# A nanobody against a CBM-cenC domain-containing protein

The surface covered by this nanobody is built mainly from β-strands of a CBM-cenC domain-containing protein from Sphingobium fuliginis. Alanines and a proline supply small nonpolar surfaces, a tryptophan and a tyrosine offer aromatic rings, and backbone groups lie within reach of hydrogen-bonding partners.

Target sequence: MISLPLVQKGEAQSTESYGYDGHGRLISKTVDGPQNSSTSYIFDKADNRTQVSVTTGQSIILNRSFEFPQVSDFQYQPDASSAQGISFVSGSGVARNGGAWGFPTPWQGSQVAFLQATSSGAGYFDVPITGLTVGATYRVAFATAQRPNYAANAVTVSVAGQVLWNGIPASATQFTPYATNSFVANAATMTLRFSASPSSVDSASAIDAVSVQKL

Starting nanobody: QVQLVESGGGSVQAGGSLRLSCAASGQTSLIFAVGWFRQAPGKEREGVAALFIVYGKTYYADSVKGRFTVSLDNAKNTVYLQMNSLKPEDTALYYCAAVLSGLQNPLRPEEYDYWGQGTQVTVSA

Computed backbone of the complex, before any changes:
Amino acid sequence: MISLPLVQKGEAQSTESYGYDGHGRLISKTVDGPQNSSTSYIFDKADNRTQVSVTTGQSIILNRSFEFPQVSDFQYQPDASSAQGISFVSGSGVARNGGAWGFPTPWQGSQVAFLQATSSGAGYFDVPITGLTVGATYRVAFATAQRPNYAANAVTVSVAGQVLWNGIPASATQFTPYATNSFVANAATMTLRFSASPSSVDSASAIDAVSVQKL
Amino acid sequence: QVQLVESGGGSVQAGGSLRLSCAASGQTSLIFAVGWFRQAPGKEREGVAALFIVYGKTYYADSVKGRFTVSLDNAKNTVYLQMNSLKPEDTALYYCAAVLSGLQNPLRPEEYDYWGQGTQVTVSA
Repeated sequence: MISLPLVQKGEAQSTESYGYDGHGRLISKTVDGPQNSSTSYIFDKADNRTQVSVTTGQSIILNRSFEFPQVSDFQYQPDASSAQGISFVSGSGVARNGGAWGFPTPWQGSQVAFLQATSSGAGYFDVPITGLTVGATYRVAFATAQRPNYAANAVTVSVAGQVLWNGIPASATQFTPYATNSFVANAATMTLRFSASPSSVDSASAIDAVSVQKL
Repeated sequence: QVQLVESGGGSVQAGGSLRLSCAASGQTSLIFAVGWFRQAPGKEREGVAALFIVYGKTYYADSVKGRFTVSLDNAKNTVYLQMNSLKPEDTALYYCAAVLSGLQNPLRPEEYDYWGQGTQVTVSA
């Protein structure tokens, strides 16, 4: 095992370590820092890499308070690259505190995600969850609020198509936090989806402060 | 299934301090929030303080703000209520409670599913 200092542009302090087998093939990489990970590689007899496994000490959700991209008011469907991997589809996006959407003060930070439905369709967004331990049980927490002075929209929270929570946010004057039903990870990376319900009436709800907890 | 046991109650003179403990057992990783409640004889149970475990966010009744502090020791699965500058009106049976799902009002007893048996706090003038 050889350990070398990590040099990463624009990131917090992290250290990478590399492990090799008796044939000199890279079989492990460990990153120690604010977000720990371990990557393992498996090879066949022809030296083809047949499996890559990533293990972390806890699950990682980037942009969990929706502070990226920073918007002047709101933005529908910001690019996943600008939203640190969150994919916004249809009537979904980010909105700032104090903007035209009028959502209550965010649970965390200065921006929230929104989910809107109209007769033209209902929005959803997908959050990558990484570093899951296959077979382990997890739970999602999030905060949600109704849009004041508009119809409320029921929010569905799902992982890999499994519905974990469905409900209408309890308040239009504050964010209310919830915990979902649990799920068992079947992969190291899974997709967490927040969806608006279909509605012909313009309706919206906001999401903030997404967290995934290993149980 | 979550079980809660309060401890740390007792008698103290006004101006004194006590620390209550709420030890949790069972499926403790499922606890979303813990609340502290109190009930004086002849009065309704009222919320005192609460802690959202996932977020570390705390709430306090106006009557105890600045005097009481709630905290968590994850290693012991125990939530504490530090009570300083105690007054005779703080005299009550104190309960801890837990909920495994979300809640709207963390100081509202009706939103909590699991309750301890209570520990008595008596503050003399």

Residues are numbered sequentially along each chain, not by an antibody convention. All structures and binding effects described here come from computation, and only experiments could confirm them.

At the outset, the binder's first loop, CDR1, rests S29 and L30 against target L215 and lays F32 across target P177, Y178 and A179. CDR2 gathers F52, Y55 and K57 around target W107, while CDR3 reaches target R139, A170 and T176. Each step mutates the binder, starting from the template, meaning the best design so far.

## Step 1: F52->Y and S101->Y

With F52->Y in CDR2 and S101->Y in CDR3, predicted binding is stronger. Y52 keeps the ring contacts that phenylalanine made with target W107 and P177. Position 101, which only grazed target A179, now forms a backbone-to-backbone hydrogen bond with it. The pose shifts, and binder framework residue T69 meets target D21.

Since the new bond uses main-chain atoms, tyrosine may act by changing how the loop sits, although neither mutation can be credited separately. Both enter the template.

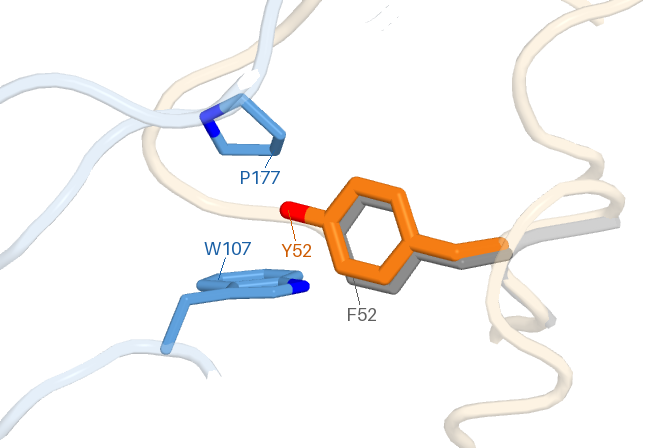
F52->Y beside target W107 and P177, with the old binder laid onto the new pose, the old side chain in gray, the new in orange and target residues in blue. The close-ups each come from a single predicted structure, whose polar contacts are dashed; a bond that most other predictions lack is treated as absent in the text.

## Step 2: L100->F and L103->A

The CDR3 pair L100->F and L103->A is computed to be favorable. Position 100 keeps its backbone hydrogen bond to target R139, and position 103 remains at the fringe of target T176 and P177. These unchanged contacts do not explain the gain. Both mutations are carried forward.

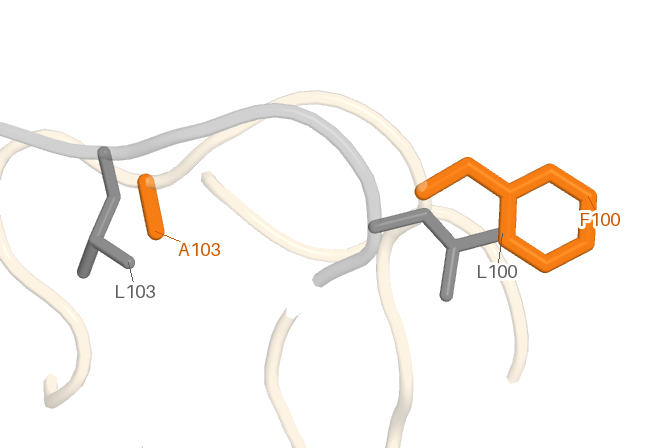
L100->F and L103->A, with no target residue near enough to be drawn.

## Step 3: T58->Y

T58->Y in CDR2 leaves predicted binding about the same. Threonine only brushed target Y20 and I27, whereas the longer tyrosine settles against I27. Binder K57 also gains a hydrogen bond to the backbone of target W107. Added contact evidently need not bring a net benefit, and the template keeps T58.

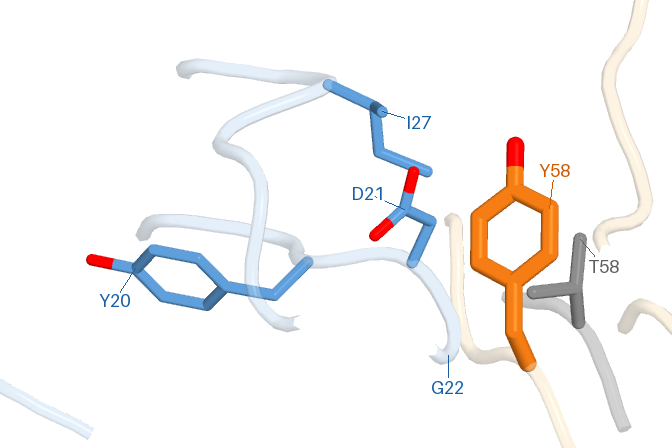
T58->Y with target Y20, D21, G22 and I27.

## Step 4: Y52->R and Y59->W

Combining Y52->R and Y59->W in CDR2 makes the nanobody far less likely to bind, by the model. In the template, Y52 lies against target W107 and P177, while Y59 scarcely reaches W107. The variant cannot be placed reliably on the target. A flexible, charged arginine may be a poor substitute for a ring on this nonpolar patch, though the bulk of tryptophan could also contribute. Neither mutation is kept.

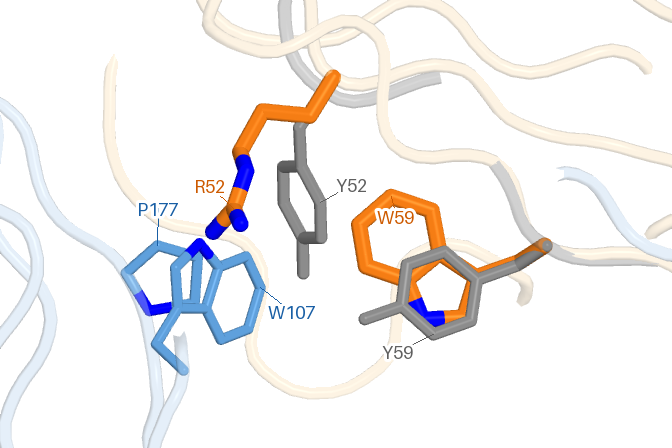
Y52->R and Y59->W, laid onto the earlier design's pose, with target W107 and P177.

## Step 5: L30->I and Y101->F

Predicted binding is much weaker after L30->I in CDR1 and Y101->F in CDR3. I30 preserves the backbone hydrogen bond to target R139 and the contact with target L215. F101 retains the backbone bond to target A179 but no longer packs against that residue, and binder V54 loses contact with target A141.

Moving a branch point and removing a hydroxyl are modest changes, yet together they seem to loosen the fit beyond their own positions. Their effects cannot be separated, and the template stands.

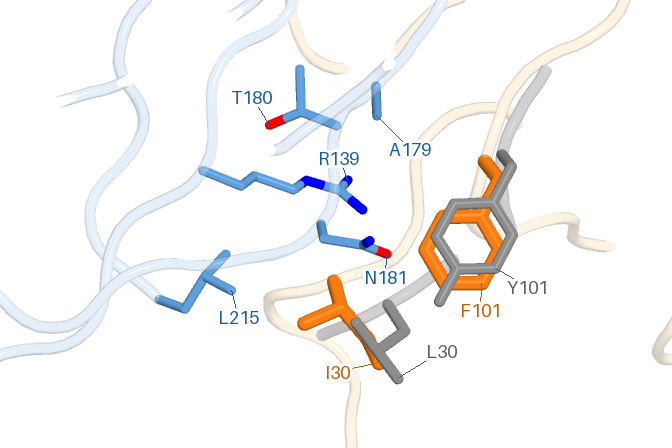
L30->I and Y101->F with target R139, A179, T180, N181 and L215.

## Step 6: S29->I

S29->I in CDR1 is expected to hurt binding greatly. Isoleucine touches target L215 as serine did, but binder V54 again parts from target A141. A hydrophobic residue might seem a natural partner for leucine; here its branched bulk may instead disturb the seating of the loops. Serine stays.

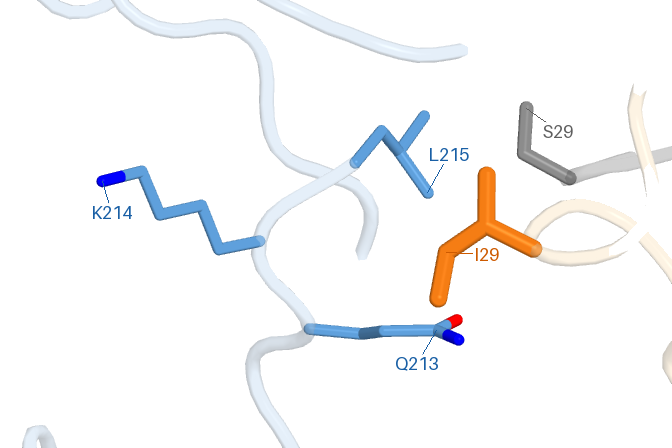
S29->I with target Q213, K214 and L215.

## Step 7: Y55->F and Y101->A

Together, Y55->F in CDR2 and Y101->A in CDR3 are computed to be strongly unfavorable. Y55 contacts target W107, P177 and A209 and hydrogen-bonds to the backbone of target F142 and A209. Phenylalanine keeps that packing and extends it to target A141 and F142, but it has no hydroxyl and the bonds disappear. A101 makes no lasting contact with the target, and the pose shifts.

Extra nonpolar contact apparently fails to offset these losses, though either position could account for the decline. Both tyrosines are retained.

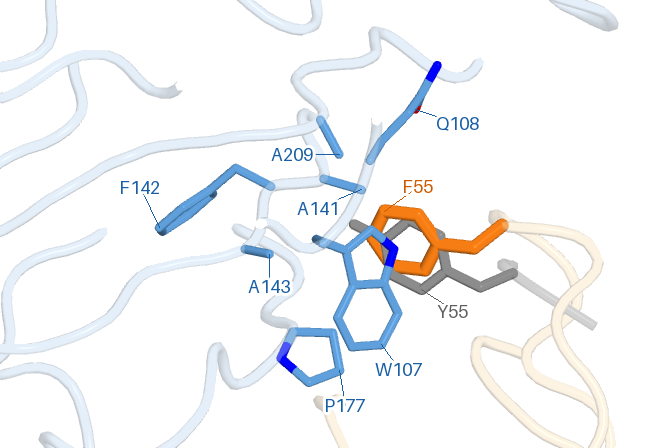
Y55->F among target W107, A141, F142, P177 and A209.

## Step 8: K57->M

K57->M in CDR2 sharply weakens predicted binding. Both side chains lie against target W107, so the contacts leave the result unexplained. Lysine's positive charge might interact favorably with the indole ring or suit a partly exposed position, and neutral methionine would give up either advantage. The template keeps K57.

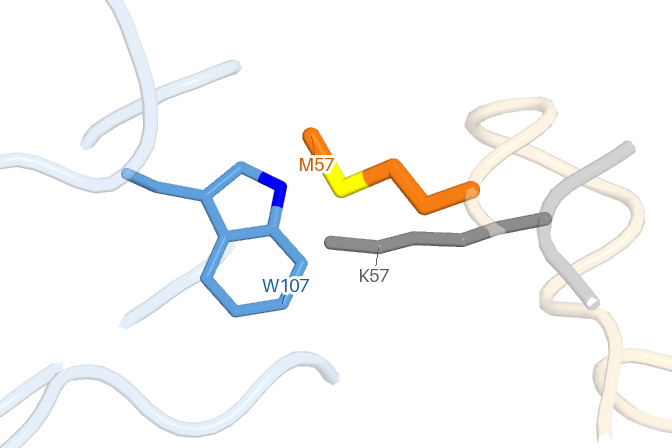
K57->M beside target W107.

## Step 9: K57->M and A103->L

When K57->M is paired with the CDR3 reversion A103->L, the model finds binding far less likely. The template has K57 on target W107 and A103 just within reach of target T176 and P177; the variant has no dependable pose. K57->M was already costly alone, and restoring leucine does not rescue it. The pair is dropped.

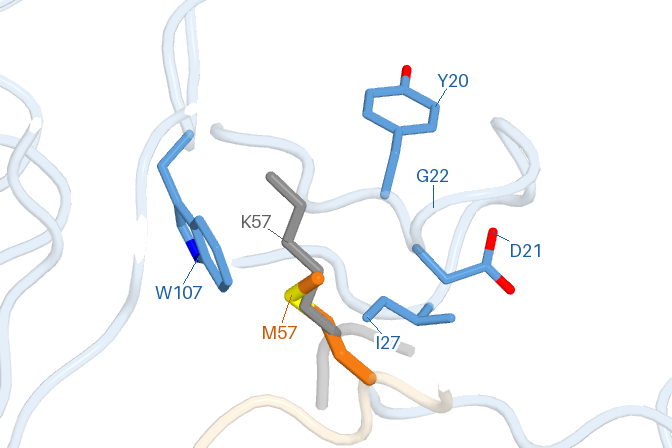
K57->M with target Y20, D21, G22, I27 and W107.

## Step 10: S29->P and Y101->F

A large loss of predicted binding follows S29->P and Y101->F. S29 had touched target L215, and Y101 had both packed against and hydrogen-bonded to target A179. The new arrangement is too uncertain to assign contacts.

Proline restricts the backbone and removes its amide hydrogen, which could distort CDR1. Y101->F has now appeared in two unfavorable pairs, making it suspect without isolating its effect. The template is unchanged.

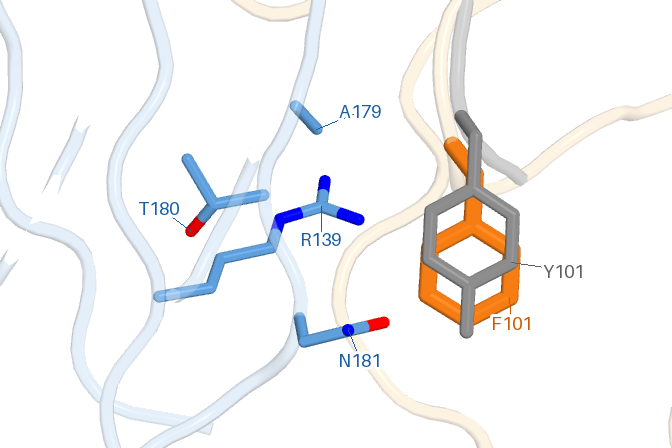
Y101->F with target R139, A179, T180 and N181.

## Step 11: F32->I and K57->W

F32->I in CDR1 with K57->W in CDR2 is expected to hurt severely. The mutations replace the ring spanning target P177, Y178 and A179 and the lysine beside target W107, and no convincing complex emerges. Isoleucine lacks a flat face, while tryptophan is bulky and, like methionine, uncharged. Either change could be responsible, and neither is adopted.

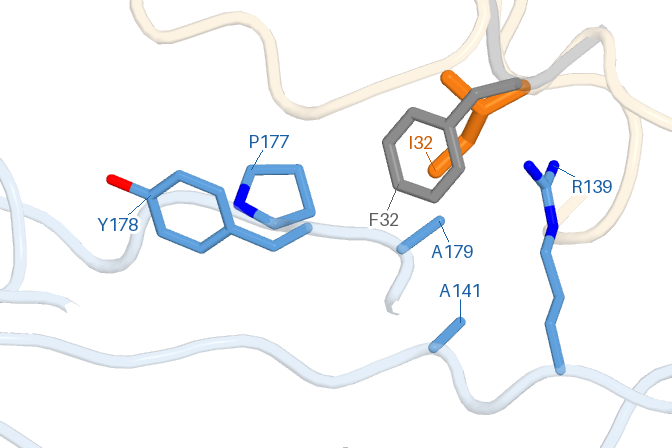
F32->I, laid onto the earlier design's pose, with target R139, A141, P177, Y178 and A179.

## Step 12: F32->M

On its own, F32->M is computed to be highly unfavorable. With the phenyl ring gone from target P177, Y178 and A179, the model cannot settle on a binding position. Methionine is nonpolar too, which suggests that this stretch calls for a broad, rigid shape as well as hydrophobicity. F32 remains.

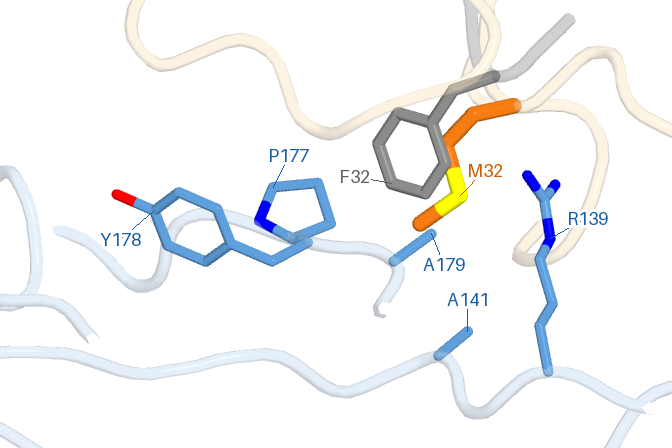
F32->M with target R139, A141, P177, Y178 and A179.

## Step 13: Y55->I

By the model, Y55->I leaves the nanobody much less likely to bind. Tyrosine supplied a ring against target W107, P177 and A209, along with hydrogen bonds to the target backbone at F142 and A209. The variant's placement is unresolved, but a short aliphatic side chain probably fills neither role. The mutation is discarded.

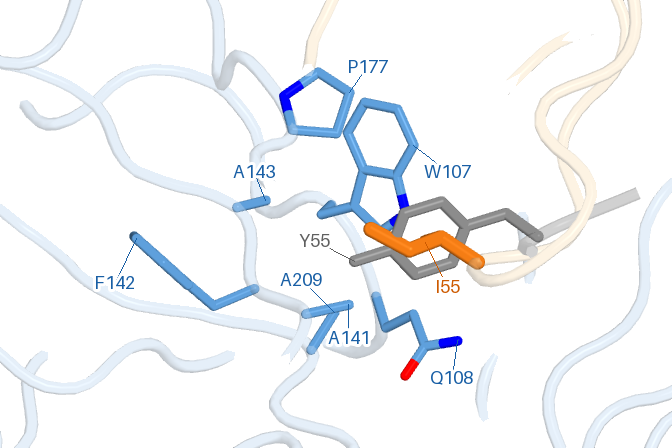
Y55->I among target W107, A141, F142, P177 and A209.

## Step 14: Y52->M

Predicted binding falls steeply with Y52->M. The ring against target W107 and P177 is removed, and no trustworthy pose remains. Phenylalanine and tyrosine both made these contacts, whereas the methionine and arginine variants could not be placed, so an aromatic side chain appears to matter. Y52 stays in the template.

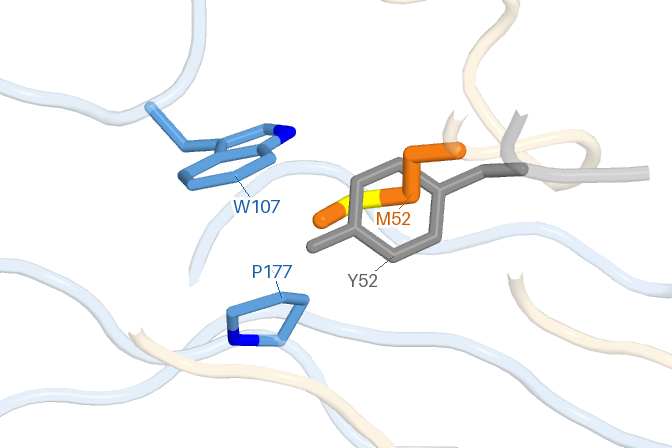
Y52->M beside target W107 and P177.

## Step 15: F32->L

F32->L gives weaker predicted binding, though the loss is smaller than with methionine. Leucine still reaches target Y178 but gives up P177 and A179, and binder Y101 also stops packing against target A179. Leucine seems to reproduce only part of the ring's footprint, so phenylalanine is kept.

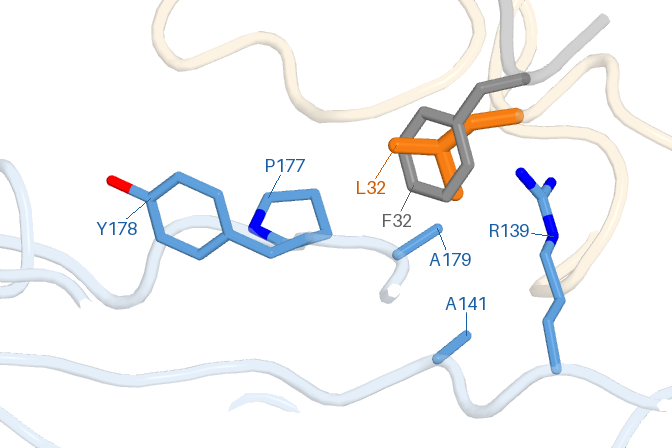
F32->L with target R139, A141, P177, Y178 and A179.

## Step 16: V54->S and K57->G

The CDR2 mutations V54->S and K57->G are computed to be very unfavorable. In the template, V54 contacts target A141 and Q213, and K57 lies along target W107. The variant yields no credible bound arrangement. Serine reduces nonpolar surface, while glycine removes a side chain and frees the backbone, so both are plausible causes. Neither is carried forward.

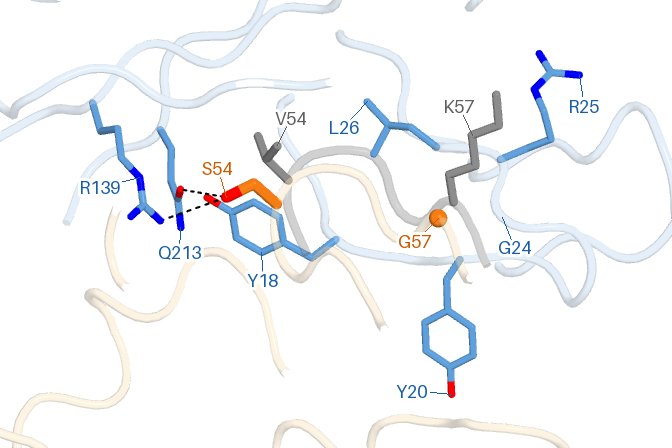
V54->S and K57->G with target residues including Y20, R25, R139 and Q213.

## Step 17: G102->S

G102->S in CDR3 is expected to help. Glycine made only glancing contact with target P177. Serine hydrogen-bonds to the backbone of that proline and rests against target Y178. The gain belongs to this single mutation, probably because a small polar residue can engage the target backbone without crowding its neighbors. S102 joins the template.

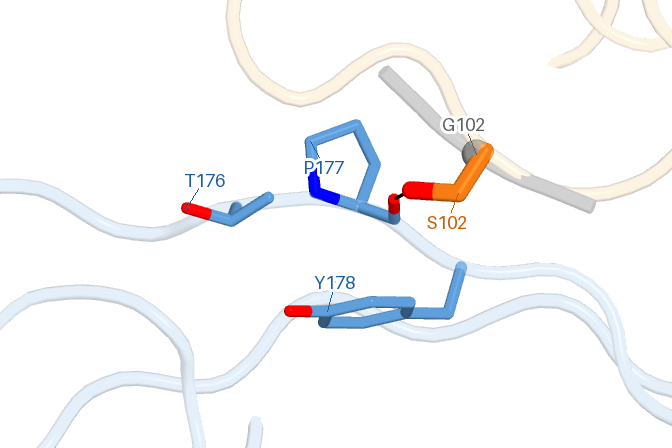
G102->S with target T176, P177 and Y178.

## The resulting design: F52->Y, L100->F, S101->Y, G102->S and L103->A

The best design combines the mutations of steps 1, 2 and 17. Its predicted binding is far stronger than that of the starting nanobody, and its interface is modelled with confidence.

Final sequence: QVQLVESGGGSVQAGGSLRLSCAASGQTSLIFAVGWFRQAPGKEREGVAALYIVYGKTYYADSVKGRFTVSLDNAKNTVYLQMNSLKPEDTALYYCAAVFYSAQNPLRPEEYDYWGQGTQVTVSA

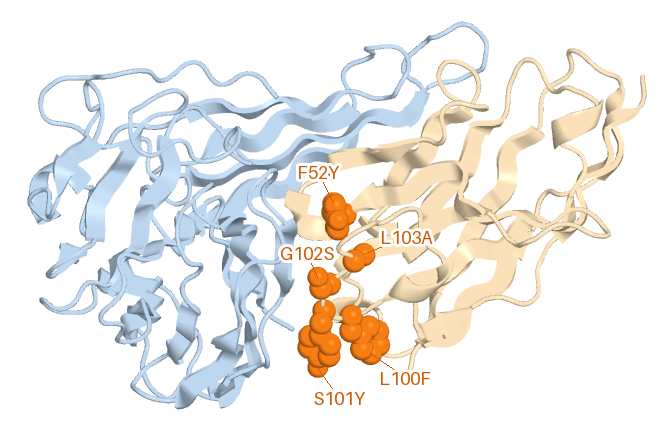
The whole final complex, with the target in pale blue, the binder in pale orange and side chains that differ from the start as orange spheres.

## What this target wants from a binder

The predictions favor aromatic rings around target W107 and the strand from P177 to A179. On the binder, that means phenylalanine at 32, an aromatic residue at 52, and tyrosine at 55, where the hydroxyl can reach the target backbone. Lysine is preferred at binder position 57, beside the tryptophan.

In CDR3, they favor Y101 and a small polar S102, which hydrogen-bond to the target backbone at A179 and P177, respectively. Binder Y101 was never varied alone, and F100 and A103 are supported only as a pair. Binder S29, L30 and V54 are best retained against the patch formed by target R139, A141, Q213 and L215. In the final model, binder Q104 adds contacts with target A170, T176 and Y178, while binder T58 and framework residues Y60, G66 and T69 meet the target between Y20 and R25; of these binder positions, only 58 was varied.

The predictions argue against replacing the central rings with aliphatic side chains, removing the lysine, or putting branched bulk at position 29. Greater hydrophobicity is no dependable guide on this surface, where the favored design combines close-fitting rings with hydrogen bonds to the target's backbone.